Student: The target is a DUF1311 domain-containing protein from Acetobacter, or possibly one domain of it, and the binder is an antibody Fv.

Target: MKKICVFIFLFFQLKSIANAAPSNRDLYIQCSDVFFASSDIVVCMTKKLSESEKHLIKEQKRVLALLKQWNVDQALKDNATKSIIESNNEFKKYNCNFSMSLMGGSVSNSHEITEKACLTSLNIQYIEQLEGDLTLIQKK

Starting Fv: VH: EVQLLESGGGLVQPGGSLRLSCAASGFTISSYATNWVRQAPGKGLEWVSSIGRYLGSTYYADSLKGRFTISRDNSKNTLYLQMNSLRAEDTAVYYCARQTEEGIDIWGQGTLVTVSS VL: QSVLTQPPSASGTPGQRVTISCTGTSSDLIGKLDVSWYQQLPGTAPKLLIYGNNKRASGVPNRFSGSKSGTSASLAISGLRSEDFADYYCGTSDTSNYRYVFGGGTRLEIK

Modelled complex:
């Protein structure tokens, strides 16, 4: 009993760390592994952001489709629908503007890279949350 | 000073294999992305493969169809290209090349690979 | 296949100016990415001439210059000399596909 609980906890911790959404630095390293010029890194990061946005929209649509079948009042469905979209947009906007502003100096490719990495990281985190929400909705 | 030196080229039969080496001197090879670039006789430059500096991620031209493998041995400061299932169209001079924010700034002298029956 | 298009040849007379174009087949390839230019003298390895669209590599004479406008990049060589007989390649990091791309090359003849 105790040995099984400790093993499951350690396994959970290792899996969580390995599967965590990439940080801003992780995303920067993914681009700067083979690209050096800041203009080329901006293009790489722009593609990562675009792909994360497309993936997020896909997952939001899956959750919204399941909400239509949810056996609850229409007002609750409408509130959940609005919340899925609006809660994420406001948070990442202000959080990533703050992260970019902390760099100081003149607006440059480094500011753009930082902002796009921040947005991409938060998109991936939210995608993971929605995938968990899908599991809960589907059980119902 | 800063140099790249290729070796391992030669004559090989179709379907054969070769391993190219590229010894770096004057700089640490794992501090940069490094590339293989080839040039068939009378033709232009063709990028073959890259290996990344931080993650060691590997990338290949689509035309290779998984026949080539780039690798790096940091303890020997050396880049490798393992070429399998060689074809006549793989006949070329193979250059190893360092990439920086200045583009591909350091090139080796090249090593000739001839694939002929 | 090359996604960067160069004229296969160019020519000029000693002392004149020539330009060599490089145009991307994708609208964003040249427009957003840094362009480099390489010189390959007969029987030699390529060497970097221009990086960052318009910056000369170390030791490159200022009669070599680069520029970029829209989806097209240009290498200009002024005061042409017989030693400028070479093949010239543009190149860019195609970051969307994790590859490096060269143009087809331009052979410059000096009359």

Where is the site?

Tutor: It spans target residues Ile29 to Lys48, helical apart from a loop at Phe35, Phe36 and Ala37. Binder residues carry H: (heavy) or L: (light), numbered sequentially along each chain; target residues have no prefix. Every structure and outcome here is computed, and none has been measured.

Student: The first mutant has L:S93V and L:Y98F. Both old residues pack on Phe35, and L:Tyr98 hydrogen-bonds to Lys48. What happens?

Tutor: Predicted affinity falls, so the start remains the running best. No reliable pose emerges, leaving the cause unclear.

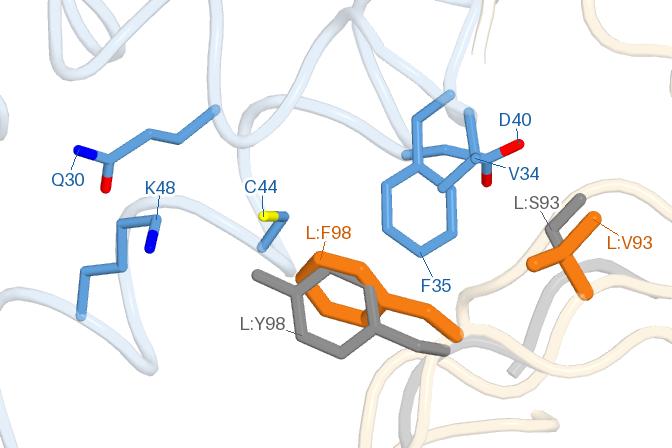
L:S93V and L:Y98F near Phe35 and Lys48, with old side chains gray, new ones orange and target residues blue. Only one of the repeated predictions is pictured each time, with dashes for its possible hydrogen bonds; the description keeps to bonds found in a majority of the models.

Student: What about H:Y54F with L:T95V? H:Tyr54 lies against Ile29, Ser32 and Asp33, and L:Thr95 against Phe35, Asp40 and Cys44.

Tutor: Predicted affinity rises, and both edits are carried forward. H:Phe54 keeps the same contacts, while L:Val95 adds Val43. Each edit removes a hydroxyl, which may suit these partly nonpolar surfaces, though neither is tested alone.

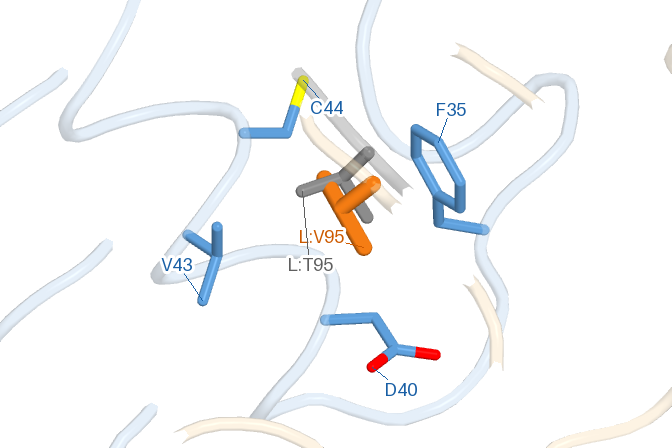
L:T95V with Phe35, Asp40, Val43 and Cys44.

Student: And H:S57A with H:E101K? H:Ser57 hydrogen-bonds to Asp33, and H:Glu101 rests on Phe36 and Ala37.

Tutor: Predicted binding is about the same, so the running best stands. H:Ala57 keeps its backbone bond to Asp33, and H:Lys101 still touches Phe36. The serine hydroxyl and the negative charge both seem dispensable.

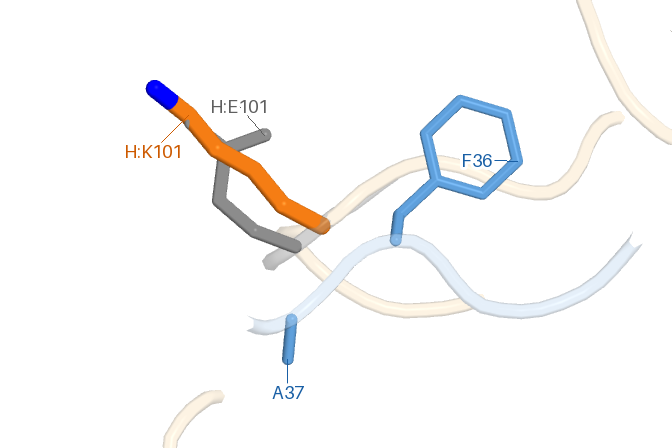
H:E101K beside Phe36 and Ala37.

Student: Take H:G52P, H:F54L and H:S57P. H:Gly52 grazes Asp33 and Val34, H:Phe54 covers Ile29 and Ser32, and both it and H:Ser57 bond to Asp33.

Tutor: Predicted binding is far weaker, with no dependable pose. Proline restricts the backbone and lacks an amide hydrogen, so these prolines may disrupt the loop holding Asp33.

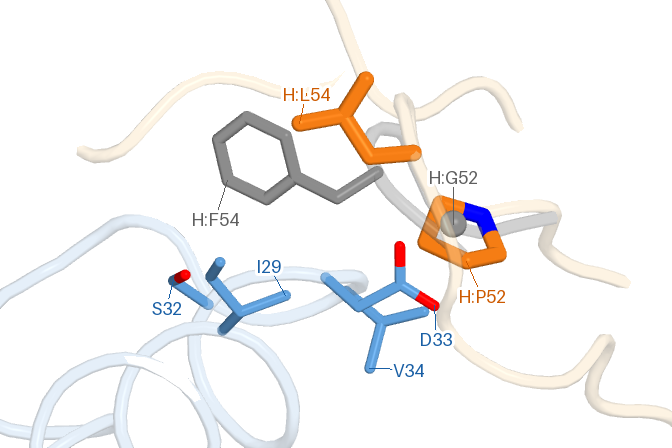
H:F54L and H:G52P overlaid on the earlier design's pose, near Ile29, Ser32, Asp33 and Val34.

Student: How do H:G56P and L:D34E fare? H:Gly56 only brushes Asp33, while L:Asp34 hydrogen-bonds to Ser39.

Tutor: Predicted affinity holds level, and neither is kept. L:Glu34 preserves the Ser39 bond, and H:Pro56 remains marginal. This position apparently has room for proline.

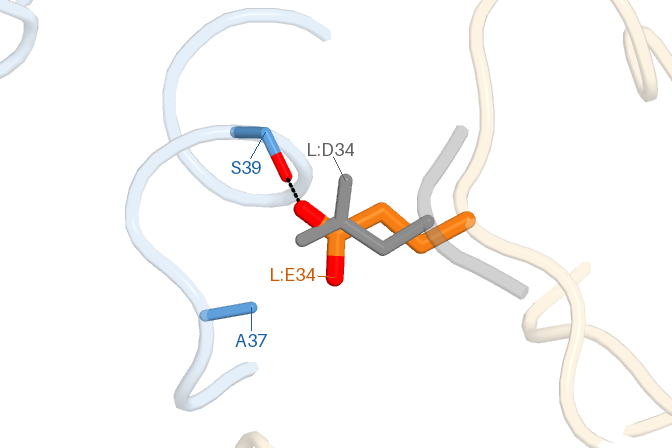
L:D34E beside Ala37 and Ser39.

Student: Next come H:I51S, H:G52S and L:S93G. H:Ile51 and H:Gly52 skim Val34, the glycine also Asp33, and L:Ser93 meets Phe35.

Tutor: Predicted affinity falls sharply, and no trustworthy pose is found. The sparse contacts don't explain it; perhaps these residues support loop shape.

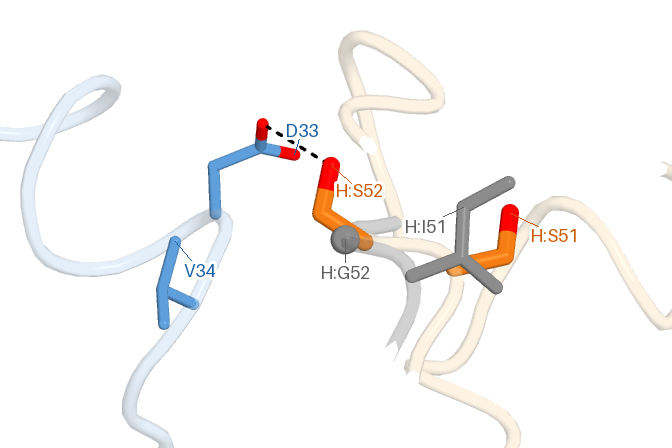
H:G52S and H:I51S near Asp33 and Val34.

Student: What of H:Q99R and L:L29D, where neither old residue steadily touches the target?

Tutor: Predicted binding is stronger, making this the running best. H:Arg99 packs on Phe35 and forms a salt bridge with Asp40, which also gains a hydrogen bond from L:Ser93. L:Asp29 makes no steady contact, so arginine's reach and positive charge are the likelier explanation.

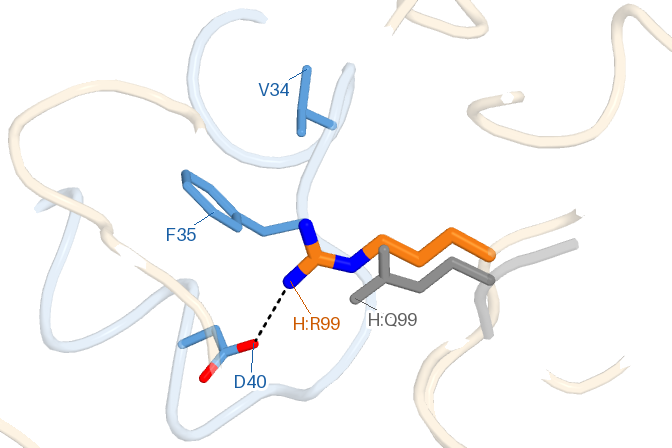
H:Q99R with Val34, Phe35 and Asp40.

Student: Consider H:R53M with H:L55E. H:Arg53 bonds to the Ser32 backbone and lies on Asp33 and Phe36; H:Leu55 sits by Ile29 and Asp33.

Tutor: The pair is expected to hurt badly. Backbone bonds to Asp33 survive, but the Ser32 bond and both residues' packing on Asp33 disappear. Removing a positive charge and adding a negative one beside that aspartate is probably unfavorable.

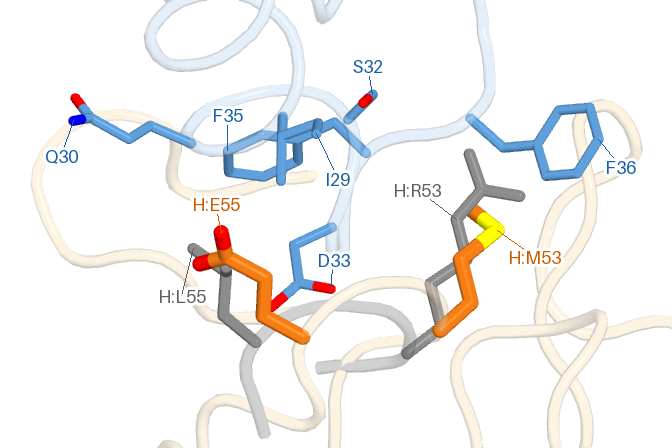
H:R53M and H:L55E around Ile29, Ser32, Asp33 and Phe36.

Student: And H:E101D, L:I30F and L:S96D? H:Glu101 touches Phe36 and Ala37, L:Ile30 has no steady partner, and L:Ser96 hydrogen-bonds to Lys47.

Tutor: Predicted affinity is higher, and all three join the running best. L:Asp96 forms a salt bridge with Lys47, as does the previously idle L:Asp29. H:Asp101 keeps the old contacts, and L:Phe30 gains none. Charge pairing at Lys47 is a plausible cause, though no edit is isolated.

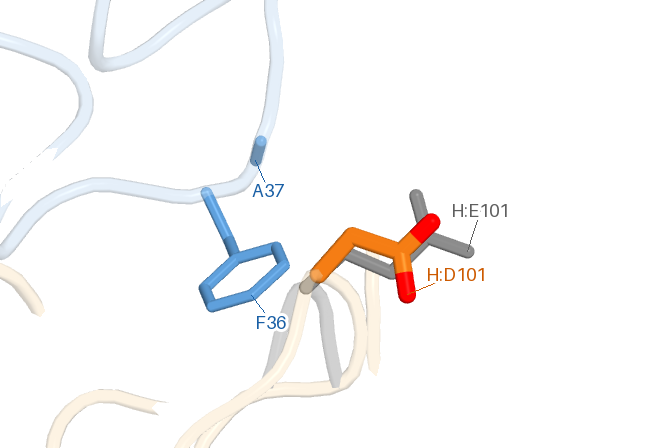
H:E101D next to Phe36 and Ala37.

Student: What do H:R99E and H:D101M do? H:Arg99 pairs with Asp40, and H:Asp101 contacts Phe36 and Ala37.

Tutor: Predicted binding is weaker. H:Glu99 hardly reaches the target, and H:Met101 retains only Phe36. Since lysine at H:101 loses Ala37 too with little consequence, the broken salt bridge is the main suspect.

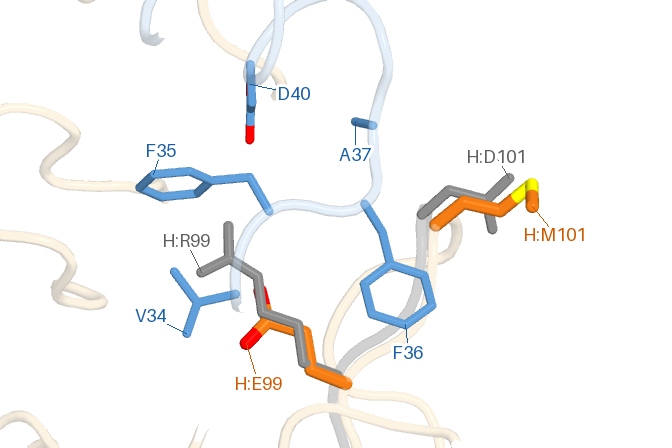
H:R99E and H:D101M near Phe36, Ala37 and Asp40.

Student: Now take L:D29L and L:Y98L. L:Asp29 pairs with Lys47, while L:Tyr98 packs on Phe35 and Cys44 and bonds to Lys48.

Tutor: Predicted affinity is much lower. L:Leu29 merely grazes Val43, and L:Leu98 keeps only Phe35. Losing the charge pair, the aromatic ring's coverage or both could account for it.

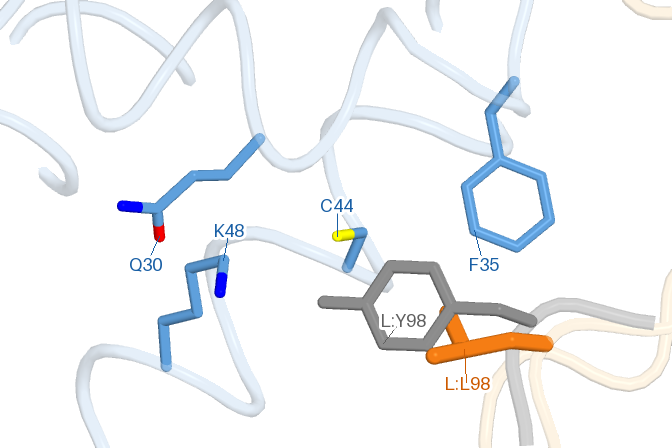
L:Y98L with Phe35, Cys44 and Lys48.

Student: Suppose those positions take L:D29H and L:Y98T, along with H:Y32F, where the tyrosine rests on Phe36?

Tutor: These edits are expected to hurt. H:Phe32 keeps Phe36, but L:His29 makes no salt bridge, and L:Thr98 touches Val34 and Phe35 while losing Cys44 and Lys48. The same light-chain losses seem responsible, and again they can't be separated.

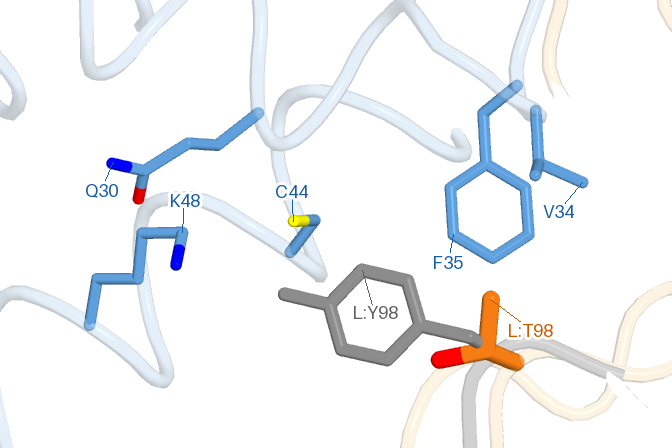
L:Y98T among Val34, Phe35, Cys44 and Lys48.

Student: How about H:G56S and L:S93D? H:Gly56 skims Asp33; L:Ser93 touches Phe35 and hydrogen-bonds to Asp40.

Tutor: Predicted affinity falls. H:Ser56 stays peripheral, but L:Asp93 puts negative charge against Asp40, and the H:Arg99 salt bridge vanishes. Repulsion is the likely reason.

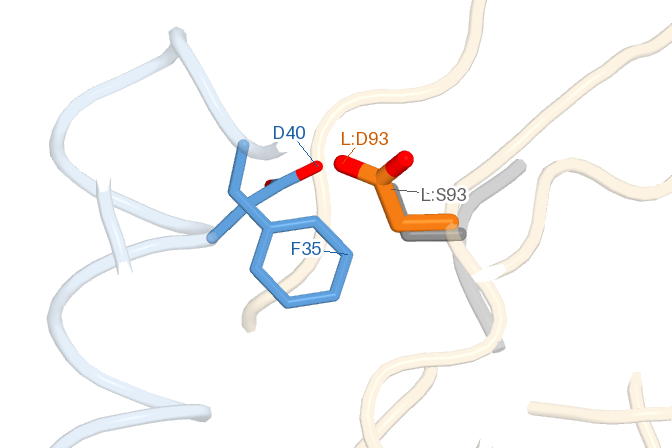
L:S93D beside Phe35 and Asp40.

Student: And H:G52I with L:R99S? H:Gly52 lightly touches Asp33 and Val34, and the light chain's arginine, L:Arg99, brushes Phe35.

Tutor: Predicted binding is weaker. L:Ser99 stays marginal. H:Ile52 packs on Asp33 and Val34, and H:Arg53 gains a salt bridge to Asp33 but loses a backbone bond to it. H:Tyr32 and H:Ala33 also lose their packing, suggesting that bulk at H:52 displaces its neighbors.

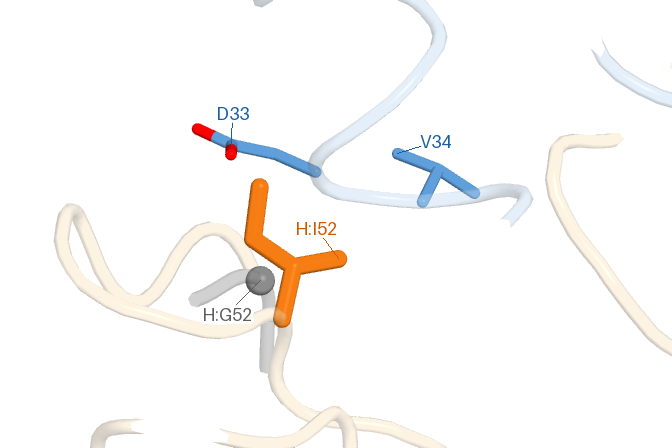
H:G52I with Asp33 and Val34.

Student: What about H:A33P with L:Y98F? H:Ala33 sits on Val34, and L:Tyr98 contacts Phe35, Cys44 and Lys48.

Tutor: Predicted affinity barely moves, so the running best stays. H:Pro33 keeps Val34. L:Phe98 loses the Lys48 bond, but holds Phe35 and Cys44 and adds Val34. The ring thus seems more important than its hydroxyl, which casts suspicion on L:S93V in the first mutant.

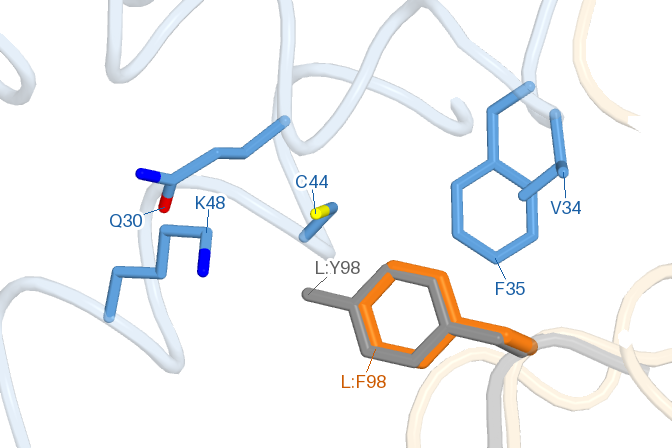
L:Y98F among Val34, Phe35, Cys44 and Lys48.

Student: And H:R99Q with L:D34P? H:Arg99 pairs with Asp40, while L:Asp34 bonds to Ser39 and, through its backbone, to Asp40.

Tutor: Predicted affinity is lower. Both new residues only graze the target, and those interactions are gone. Glutamine lacks the charge and proline the hydrogen-bonding groups, so either may contribute.

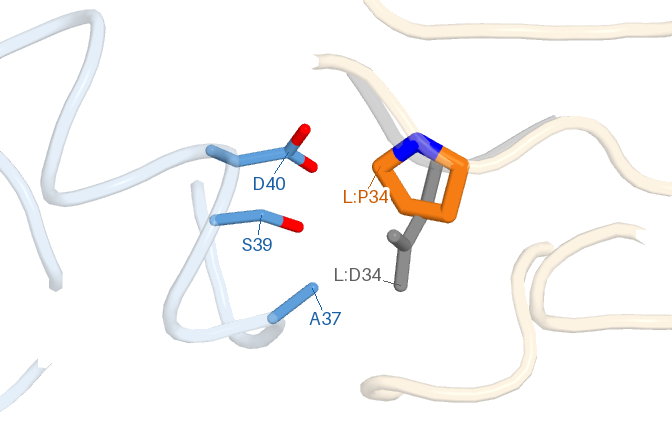
L:D34P near Ala37, Ser39 and Asp40.

Student: Which design is best overall?

Tutor: The one combining H:Y54F, H:Q99R, H:E101D, L:L29D, L:I30F, L:T95V and L:S96D. Its predicted binding is far stronger than the start's, with moderate confidence in the modelled interface.

Final Fv: VH: EVQLLESGGGLVQPGGSLRLSCAASGFTISSYATNWVRQAPGKGLEWVSSIGRFLGSTYYADSLKGRFTISRDNSKNTLYLQMNSLRAEDTAVYYCARRTDEGIDIWGQGTLVTVSS VL: QSVLTQPPSASGTPGQRVTISCTGTSSDDFGKLDVSWYQQLPGTAPKLLIYGNNKRASGVPNRFSGSKSGTSASLAISGLRSEDFADYYCGTSDVDNYRYVFGGGTRLEIK

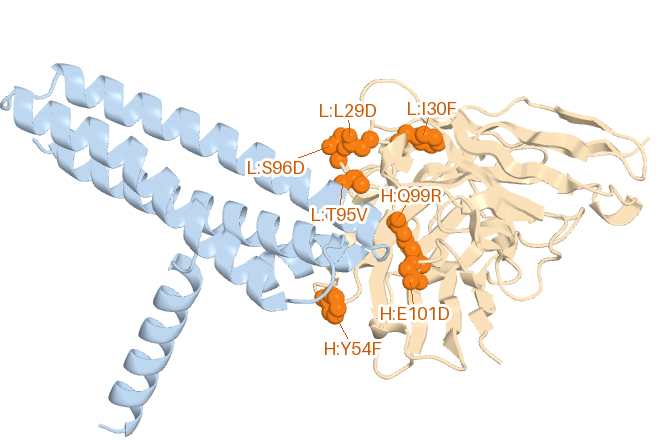
The final complex, with the target pale blue, the binder pale orange and side chains that differ from the start as orange spheres.

Student: So what does this target want from a binder?

Tutor: The predictions favor matched charges around a nonpolar patch: arginine at H:99 and a small hydrogen-bond donor at L:93 for Asp40, and aspartates at L:29 and L:96 for Lys47. Phe35 and Cys44 suit valine at L:95 and an aromatic ring at L:98. Around Asp33, they favor glycine at H:52, then arginine, phenylalanine and leucine at H:53 to H:55, whose backbone bonds hold the aspartate.

They disfavor new acidic residues at H:55, H:99 or L:93, bulk at H:52, and prolines that remove hydrogen bonds. Because edits come in groups, each single-position preference remains an inference.